The target is [ribosomal protein bS18]-alanine N-acetyltransferase from Veillonellaceae.

Target sequence: MGETTRESVIIRPATRADVNFIYHIGTHCFTDAWKKETVIHDLEQPLSHYWVAESDQQVIAFACFWFVVDELQLVNIAVEEPFRRQGIAKKLLDAGIKEAKEYEIKTMFLEVRVSNEPAQIFYKKQGLSIVALRKDVYQLPKEDGYIMTKVL

Starting minibinder: SPPPTAAEVEMFFSGADRFRAIRAELVDELAAVPDPGSEEARRLRRRIADLDQRFALLVEAFNSDNFGEQFNRRHG

Here is the predicted structure of the unmutated complex.
Amino acid sequence: MGETTRESVIIRPATRADVNFIYHIGTHCFTDAWKKETVIHDLEQPLSHYWVAESDQQVIAFACFWFVVDELQLVNIAVEEPFRRQGIAKKLLDAGIKEAKEYEIKTMFLEVRVSNEPAQIFYKKQGLSIVALRKDVYQLPKEDGYIMTKVL
Amino acid sequence: SPPPTAAEVEMFFSGADRFRAIRAELVDELAAVPDPGSEEARRLRRRIADLDQRFALLVEAFNSDNFGEQFNRRHG
Repeated sequence: MGETTRESVIIRPATRADVNFIYHIGTHCFTDAWKKETVIHDLEQPLSHYWVAESDQQVIAFACFWFVVDELQLVNIAVEEPFRRQGIAKKLLDAGIKEAKEYEIKTMFLEVRVSNEPAQIFYKKQGLSIVALRKDVYQLPKEDGYIMTKVL
Repeated sequence: SPPPTAAEVEMFFSGADRFRAIRAELVDELAAVPDPGSEEARRLRRRIADLDQRFALLVEAFNSDNFGEQFNRRHG
């Protein structure tokens, strides 16, 4: 038995059975979380590529990517609080990047609140750089966002 | 459904510009391959087809009733 947290977590593509977990994680993690109907629609559309982290038969984290021509866009990523700081977000990101490379997608793109320094530090460690600022792209509260990119 | 936001329009047209540029490069590469039946030519044709499909999916998403809701709320 290695480290229980890392060895007990399975990273896999999402299925429709994961909808309720994904929705509830979103409501716990985002002030502007999607409605369940929006989660269902996005999970089912071919543009979207969802990955989940499973621990003890429960989904405790997810990432949503869009494959937009040559870009991998990280749309949402969330980890339930008890499971944070255990490398799960990195594993989800790595899974999406690996999948994107099979499609010869060459650039990764995301937006992040300017106030979210922990996320910005995390993304910089993954090789992303801030390339632009967009005014007032976030609500609840209203806030600017940084555009971060990486060559894959 | 509500009209797309400026950000959604920018995403779509930026994607379309990149699609056209990348597709043109792949078509040029394919034309330069000496043997049209080669494995290299087949890979280039698959890449063009895959790119065309990804752009078609972007067009479909942009025209969907839910596109604006999904775009704006997911960047939190």

Every structure we look at, and every effect on binding, is computed rather than measured.

## Trial 1: R18→Y and R73→T

We begin with the starting minibinder as our working design and make two mutations, R18→Y and R73→T. Predicted affinity decreases sharply. In the binder's first helix, R18 forms salt bridges with target D70 and E71 and hydrogen bonds to the backbone of target V68, while R73, in the tail, rests against target W34. The variant cannot be placed reliably on the target. Losing a positive charge beside acidic residues is a plausible cause, though we cannot separate the two mutations. We keep neither.

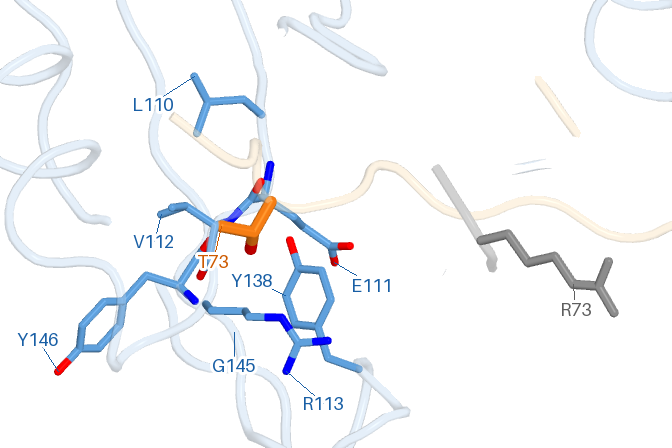
R73→T overlaid on the earlier design's pose near target E111, V112 and Y138, with the old side chain gray, the new one orange and target residues blue. In every panel, a dashed line is a polar contact in that particular model; a bond that most other predictions lack is treated as absent in the text.

## Trial 2: F19→L and L58→Y

Next we pair F19→L in the first helix with L58→Y in the second. This is predicted to destabilize the complex severely, so the working design stands. Binder F19 and L58 cover neighboring target valines, V69 and V68 respectively, and no dependable bound structure emerges once they change. A bulky, polar-tipped tyrosine may fit poorly where leucine sat, but either mutation could be responsible.

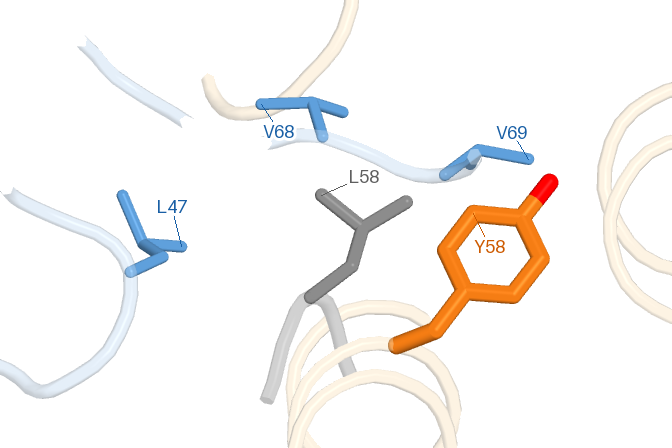
L58→Y beside target L47, V68 and V69.

## Trial 3: E39→P

Now take E39→P, in the second helix. It is predicted to be tolerated, with no real gain. Neither glutamate nor proline makes a lasting contact with the target here, which probably explains the indifference, although binder R54 does pick up a contact with target Y103. We stay with glutamate.

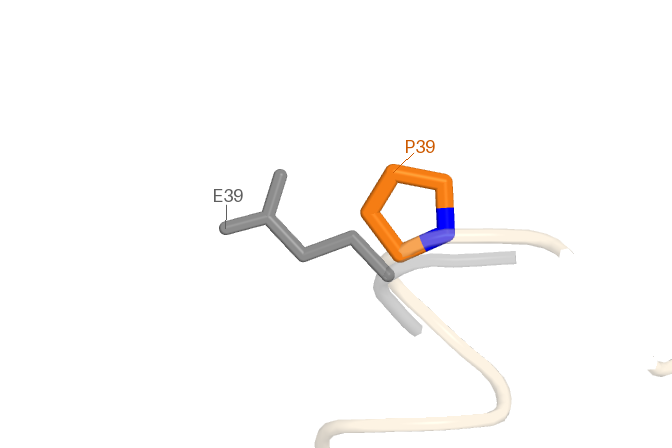
E39→P, with no target residue near enough to be drawn.

## Trial 4: G15→M and Q70→L

With G15→M in the first helix and Q70→L in the third, predicted binding is weaker. Methionine lies against target V68 and V69, where glycine only grazed V69. However, binder M11 loses target W66 and V68, and binder E10 loses its salt bridge to target R134. Leucine retains the glutamine's contacts with target W34, D42 and W66 and adds T38, but gives up the hydrogen bond to D42. The added nonpolar surface apparently fails to repay these losses, and we discard the pair.

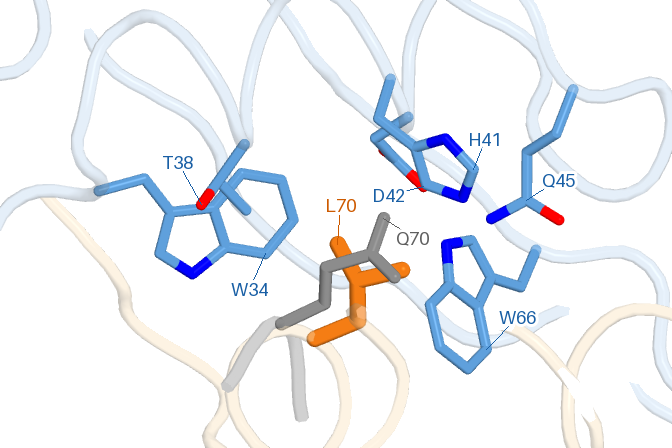
Q70→L among target W34, T38, D42 and W66.

## Trial 5: R18→W

Here we make a single mutation, R18→W, and it is predicted to be highly damaging. We get no trustworthy arrangement of the complex to inspect. Tryptophan offers plenty of surface but cannot replace the salt bridges to target D70 and E71, suggesting that bulk is no substitute for arginine's chemistry. R18 stays.

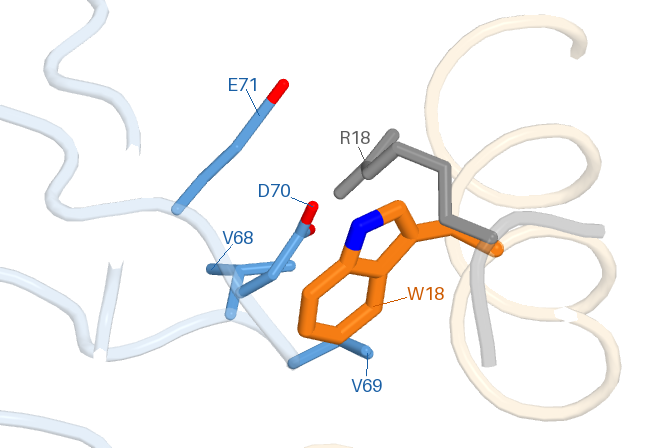
R18→W overlaid on the earlier design's pose, next to target V68, V69, D70 and E71.

## Trial 6: F19→Y and R73→V

Combining F19→Y with R73→V leaves predicted affinity about where it was. Tyrosine only brushes target V69, which phenylalanine sat firmly against. In the tail, valine meets target F30 and N76 in place of W34. Elsewhere, binder R54 trades its hydrogen bond to target Y103 for a packing contact, and binder E69 loses its hydrogen bond to target T38. Gains and losses may simply cancel, and we carry neither mutation forward.

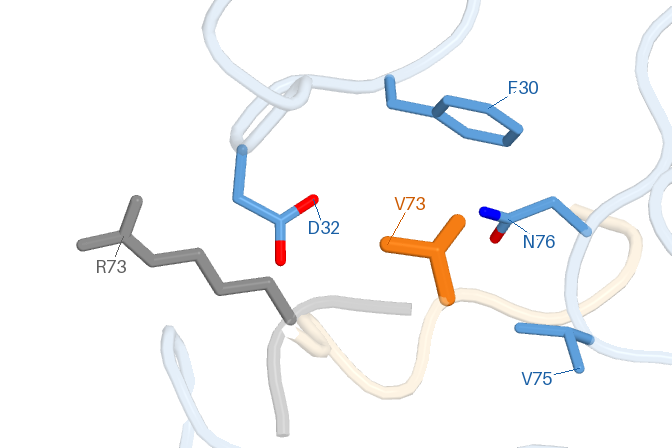
R73→V near target F30, D32, V75 and N76, with the old binder overlaid on the new pose.

## Trial 7: I22→V

I22→V removes one carbon from a side chain in the first helix. Predicted binding is far weaker. Isoleucine leans against target D70, and with valine the binder has no well-defined position on the target. Perhaps the shorter side chain cannot fill the same space, but this contact hardly explains so large an effect. We retain isoleucine.

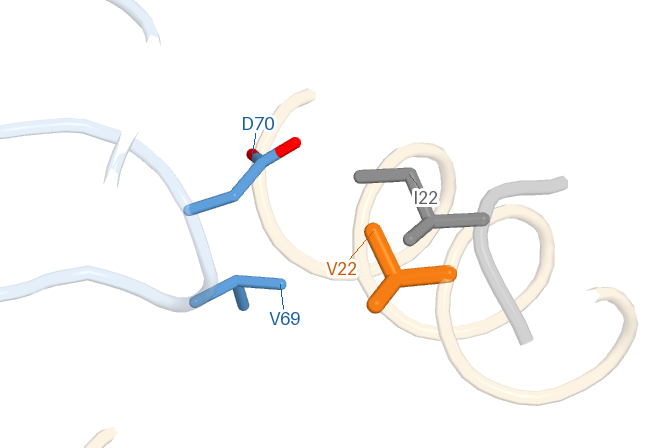
I22→V beside target V69 and D70.

## Trial 8: R18→K

What about R18→K, which exchanges one positive residue for another? Predicted affinity decreases steeply, and the working design is unchanged. No reliable complex is obtained, so charge alone seems insufficient. Arginine's longer reach and broad guanidinium group probably let it engage target D70, E71 and the V68 backbone together, which lysine's amino group would struggle to do.

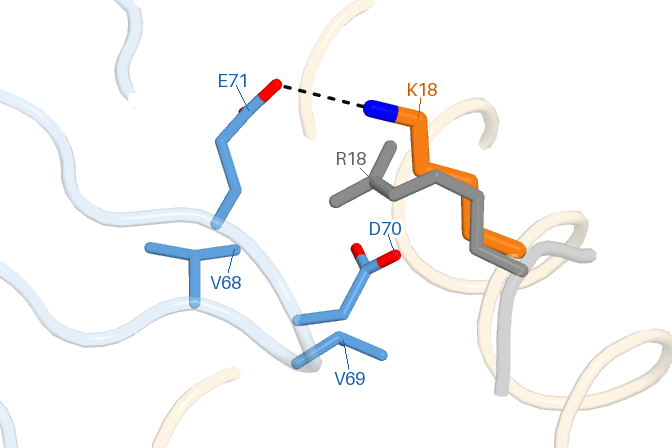
R18→K facing target V68, V69, D70 and E71.

## Trial 9: Q70→H and R73→K

The pair Q70→H and R73→K is predicted to be tolerated, without an advantage. Histidine stays against target W34 and W66 but loses D42, while lysine contacts target V75 where arginine met W34. The binder's second helix gains contacts with target P46 and L47, and binder F19 slips off target V69. This looks like an even exchange, so we leave the working design alone.

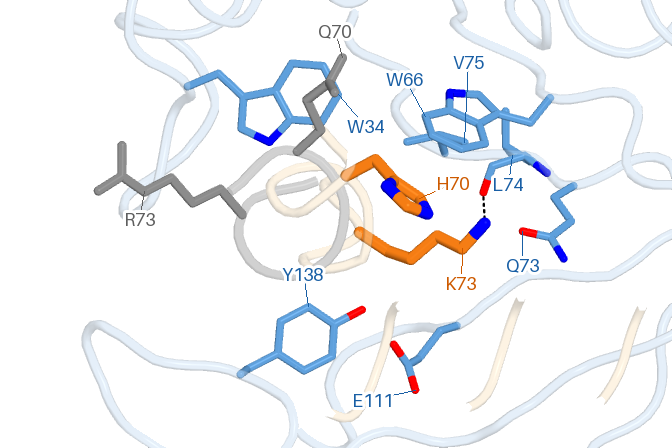
Q70→H and R73→K with target residues including W34, W66, Q73 and V75.

## Trial 10: F19→H

We return to the first helix with F19→H. Predicted affinity increases. Histidine rests on target V69 just as phenylalanine did, and binder L57 gains a contact with target L47. A smaller, more polar ring may suit a spot next to the target's acidic D70, though the contacts do not establish the reason. H19 becomes part of the working design.

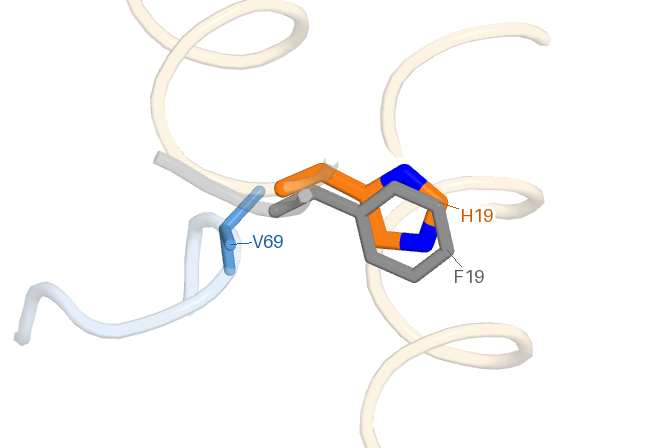
F19→H against target V69.

## Trial 11: G76→Q

At the binder's C terminus, G76→Q makes little difference to predicted binding. Glycine forms a main-chain hydrogen bond with the backbone of target I77, whereas glutamine only skims target F30, V75, N76, Y123 and Y138. Binder R73 and R74 also change partners, which suggests a tail with several comparable ways to lie. We keep glycine.

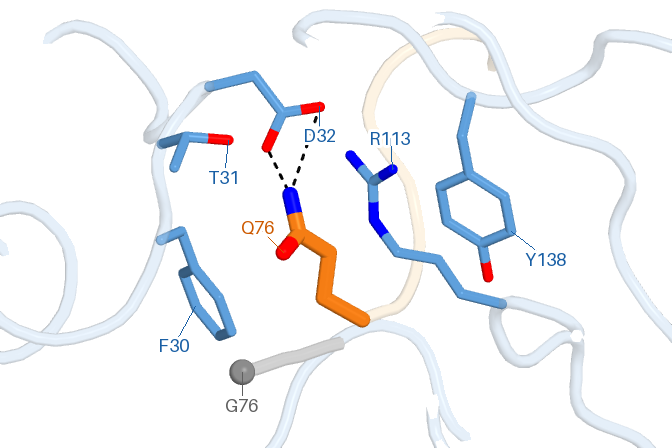
G76→Q near target F30, D32, R113 and Y138, with the old binder overlaid on the new pose.

## Trial 12: R47→L and E69→K

Now we apply R47→L in the second helix and E69→K in the third. Together they are predicted to destabilize the complex greatly. Binder R47 forms a salt bridge with target E104, despite sitting near the positive target K106. Binder E69 hydrogen bonds with target W34, K35 and T38. The variant's binding geometry is too uncertain to read, so the damage could come from losing the salt bridge, disturbing those hydrogen bonds, or both. We set both mutations aside.

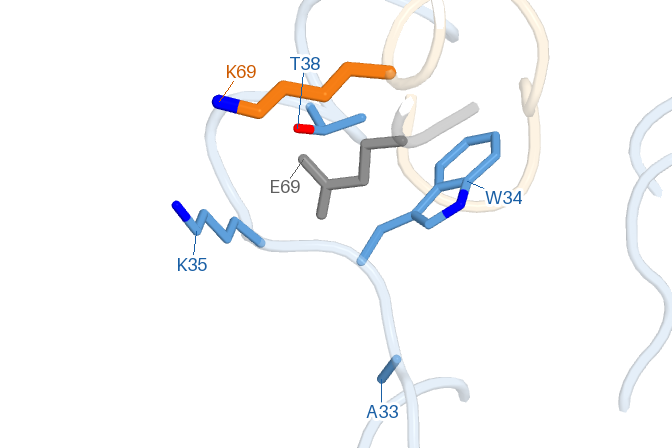
E69→K overlaid on the earlier design's pose, beside target A33, W34, K35 and T38.

## Trial 13: R73→G

With R73→G alone, predicted binding is weaker. In the working design, this arginine hydrogen bonds to target Q73 and touches target V75. Glycine instead makes a backbone hydrogen bond to target Y138, and its neighbors find new partners, but binder E69 loses its hydrogen bond to target T38 and binder Q70 its packing against target D42. Since valine and lysine were tolerated here in paired mutations, the problem may be glycine's flexibility more than the missing charge. R73 remains.

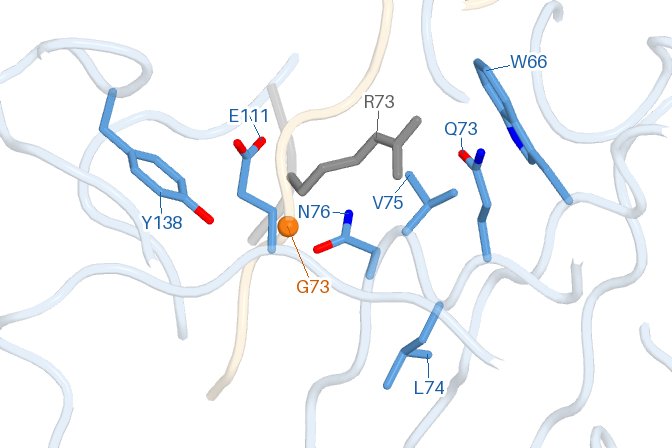
Binder R73→G near target Q73, V75, N76 and Y138.

## Trial 14: I22→K

The mutation I22→K is predicted to be damaging, though less so than valine was. You might expect lysine to pair with target D70, yet it makes only glancing contact where isoleucine sat snugly. Binder R43 gains a salt bridge to target E104 and binder R54 a contact with target F67, without making up the difference. Fit seems to matter more here than opposite charge, and we keep I22.

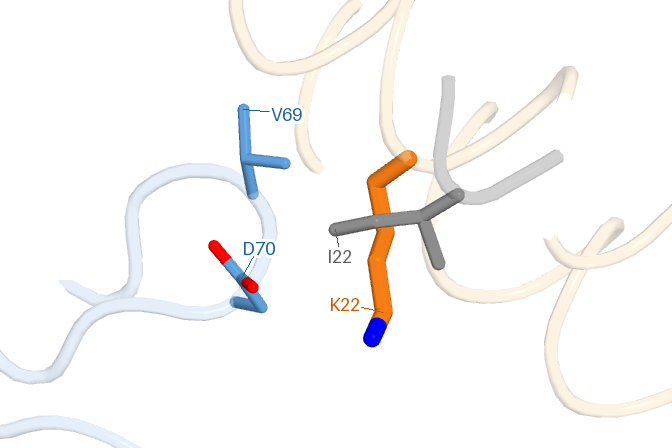
I22→K next to target V69 and D70.

## Trial 15: R54→P and L57→Y

Both R54→P and L57→Y lie in the second helix, and with them predicted affinity decreases dramatically. In the working design, R54 hydrogen bonds to the backbone of target V69 and touches target I105, while L57 covers target P46 and L47. The variant yields no credible placement. Proline removes that hydrogen bond and probably distorts the helix, but we cannot rule out the tyrosine. Neither goes forward.

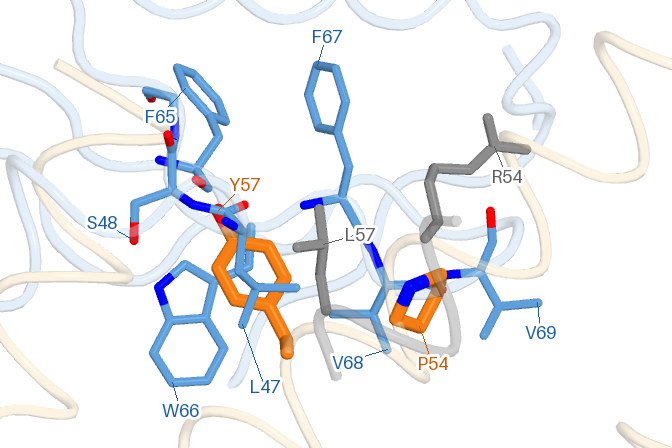
R54→P and L57→Y overlaid on the earlier design's pose, near target L47, F67, V68 and V69.

## Trial 16: M11→F and L57→D

We now combine M11→F in the first helix with L57→D in the second. Predicted binding is much stronger. Phenylalanine preserves methionine's contacts with target W66 and V68 and extends to target Q73, while aspartate stays against target P46 and L47, as leucine did. Binder R18 settles more closely on target D70, and binder N66 and Q70 both engage target T38. A rigid aromatic ring plausibly suits the tryptophan and valine surface, but neither mutation is tested alone, so the credit belongs to the pair. Both enter the working design.

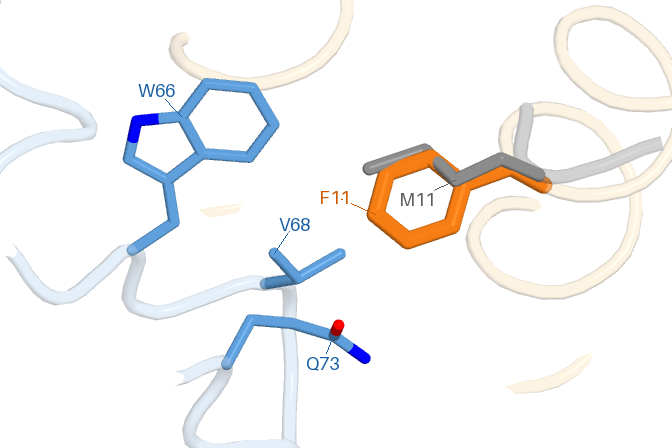
M11→F against target W66, V68 and Q73.

## Trial 17: R18→L

On this background, R18→L is predicted to destabilize the complex heavily. Leucine can supply neither the salt bridges to target D70 and E71 nor the hydrogen bond to the target's V68 backbone, and the binder's position becomes uncertain. The gains elsewhere apparently cannot cover for this arginine, so we keep it.

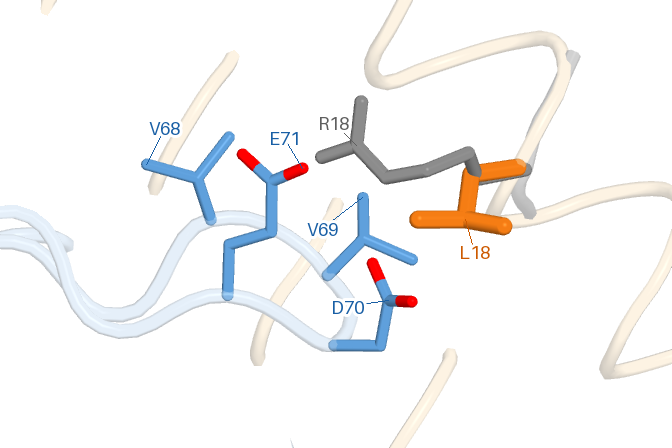
R18→L overlaid on the earlier design's pose, by target V68, V69, D70 and E71.

## What this target wants from a binder

The best design of the series carries M11→F, F19→H and L57→D, and its predicted binding is far stronger than that of the starting minibinder.

Final sequence: SPPPTAAEVEFFFSGADRHRAIRAELVDELAAVPDPGSEEARRLRRRIADLDQRFADLVEAFNSDNFGEQFNRRHG

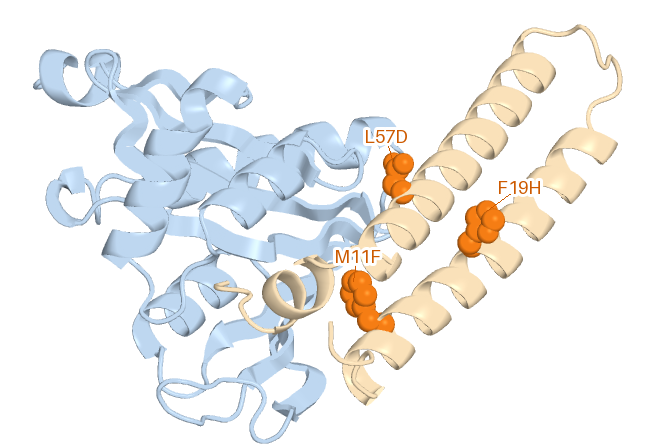
The whole final complex, with the target pale blue, the binder pale orange and the side chains changed by M11→F, F19→H and L57→D as orange spheres.

Above all, the predictions favor a binder that grips the target's stretch from W66 to E71. Binder R18 is the clearest requirement, joining target D70, E71 and the V68 backbone in a way that lysine, leucine and tryptophan apparently cannot. Around it, the predictions favor isoleucine at binder position 22 against target D70, and histidine at 19 against target V69. Phenylalanine at 11, on target W66 and V68, is favored together with aspartate at 57, beside target P46 and L47.

The rest of the modelled interface is supported less directly. In the second helix, R47 pairs with target E104, R54 hydrogen bonds to the target backbone, and L58 gives target V68 a nonpolar partner. In the third, the polar side chains of N66, E69 and Q70 hydrogen bond to target T38 or D42. The tail appears more adaptable and accepts several side chains.

The predictions argue against replacing binder R18, shortening I22 or making it lysine, and putting glycine at 73. They also disfavor, as pairs, F19→L with L58→Y, G15→M with Q70→L, R47→L with E69→K, and R54→P with L57→Y. Even a conservative substitution can be costly here, and the favored variants preserve the polar anchors while adjusting the side chains around them.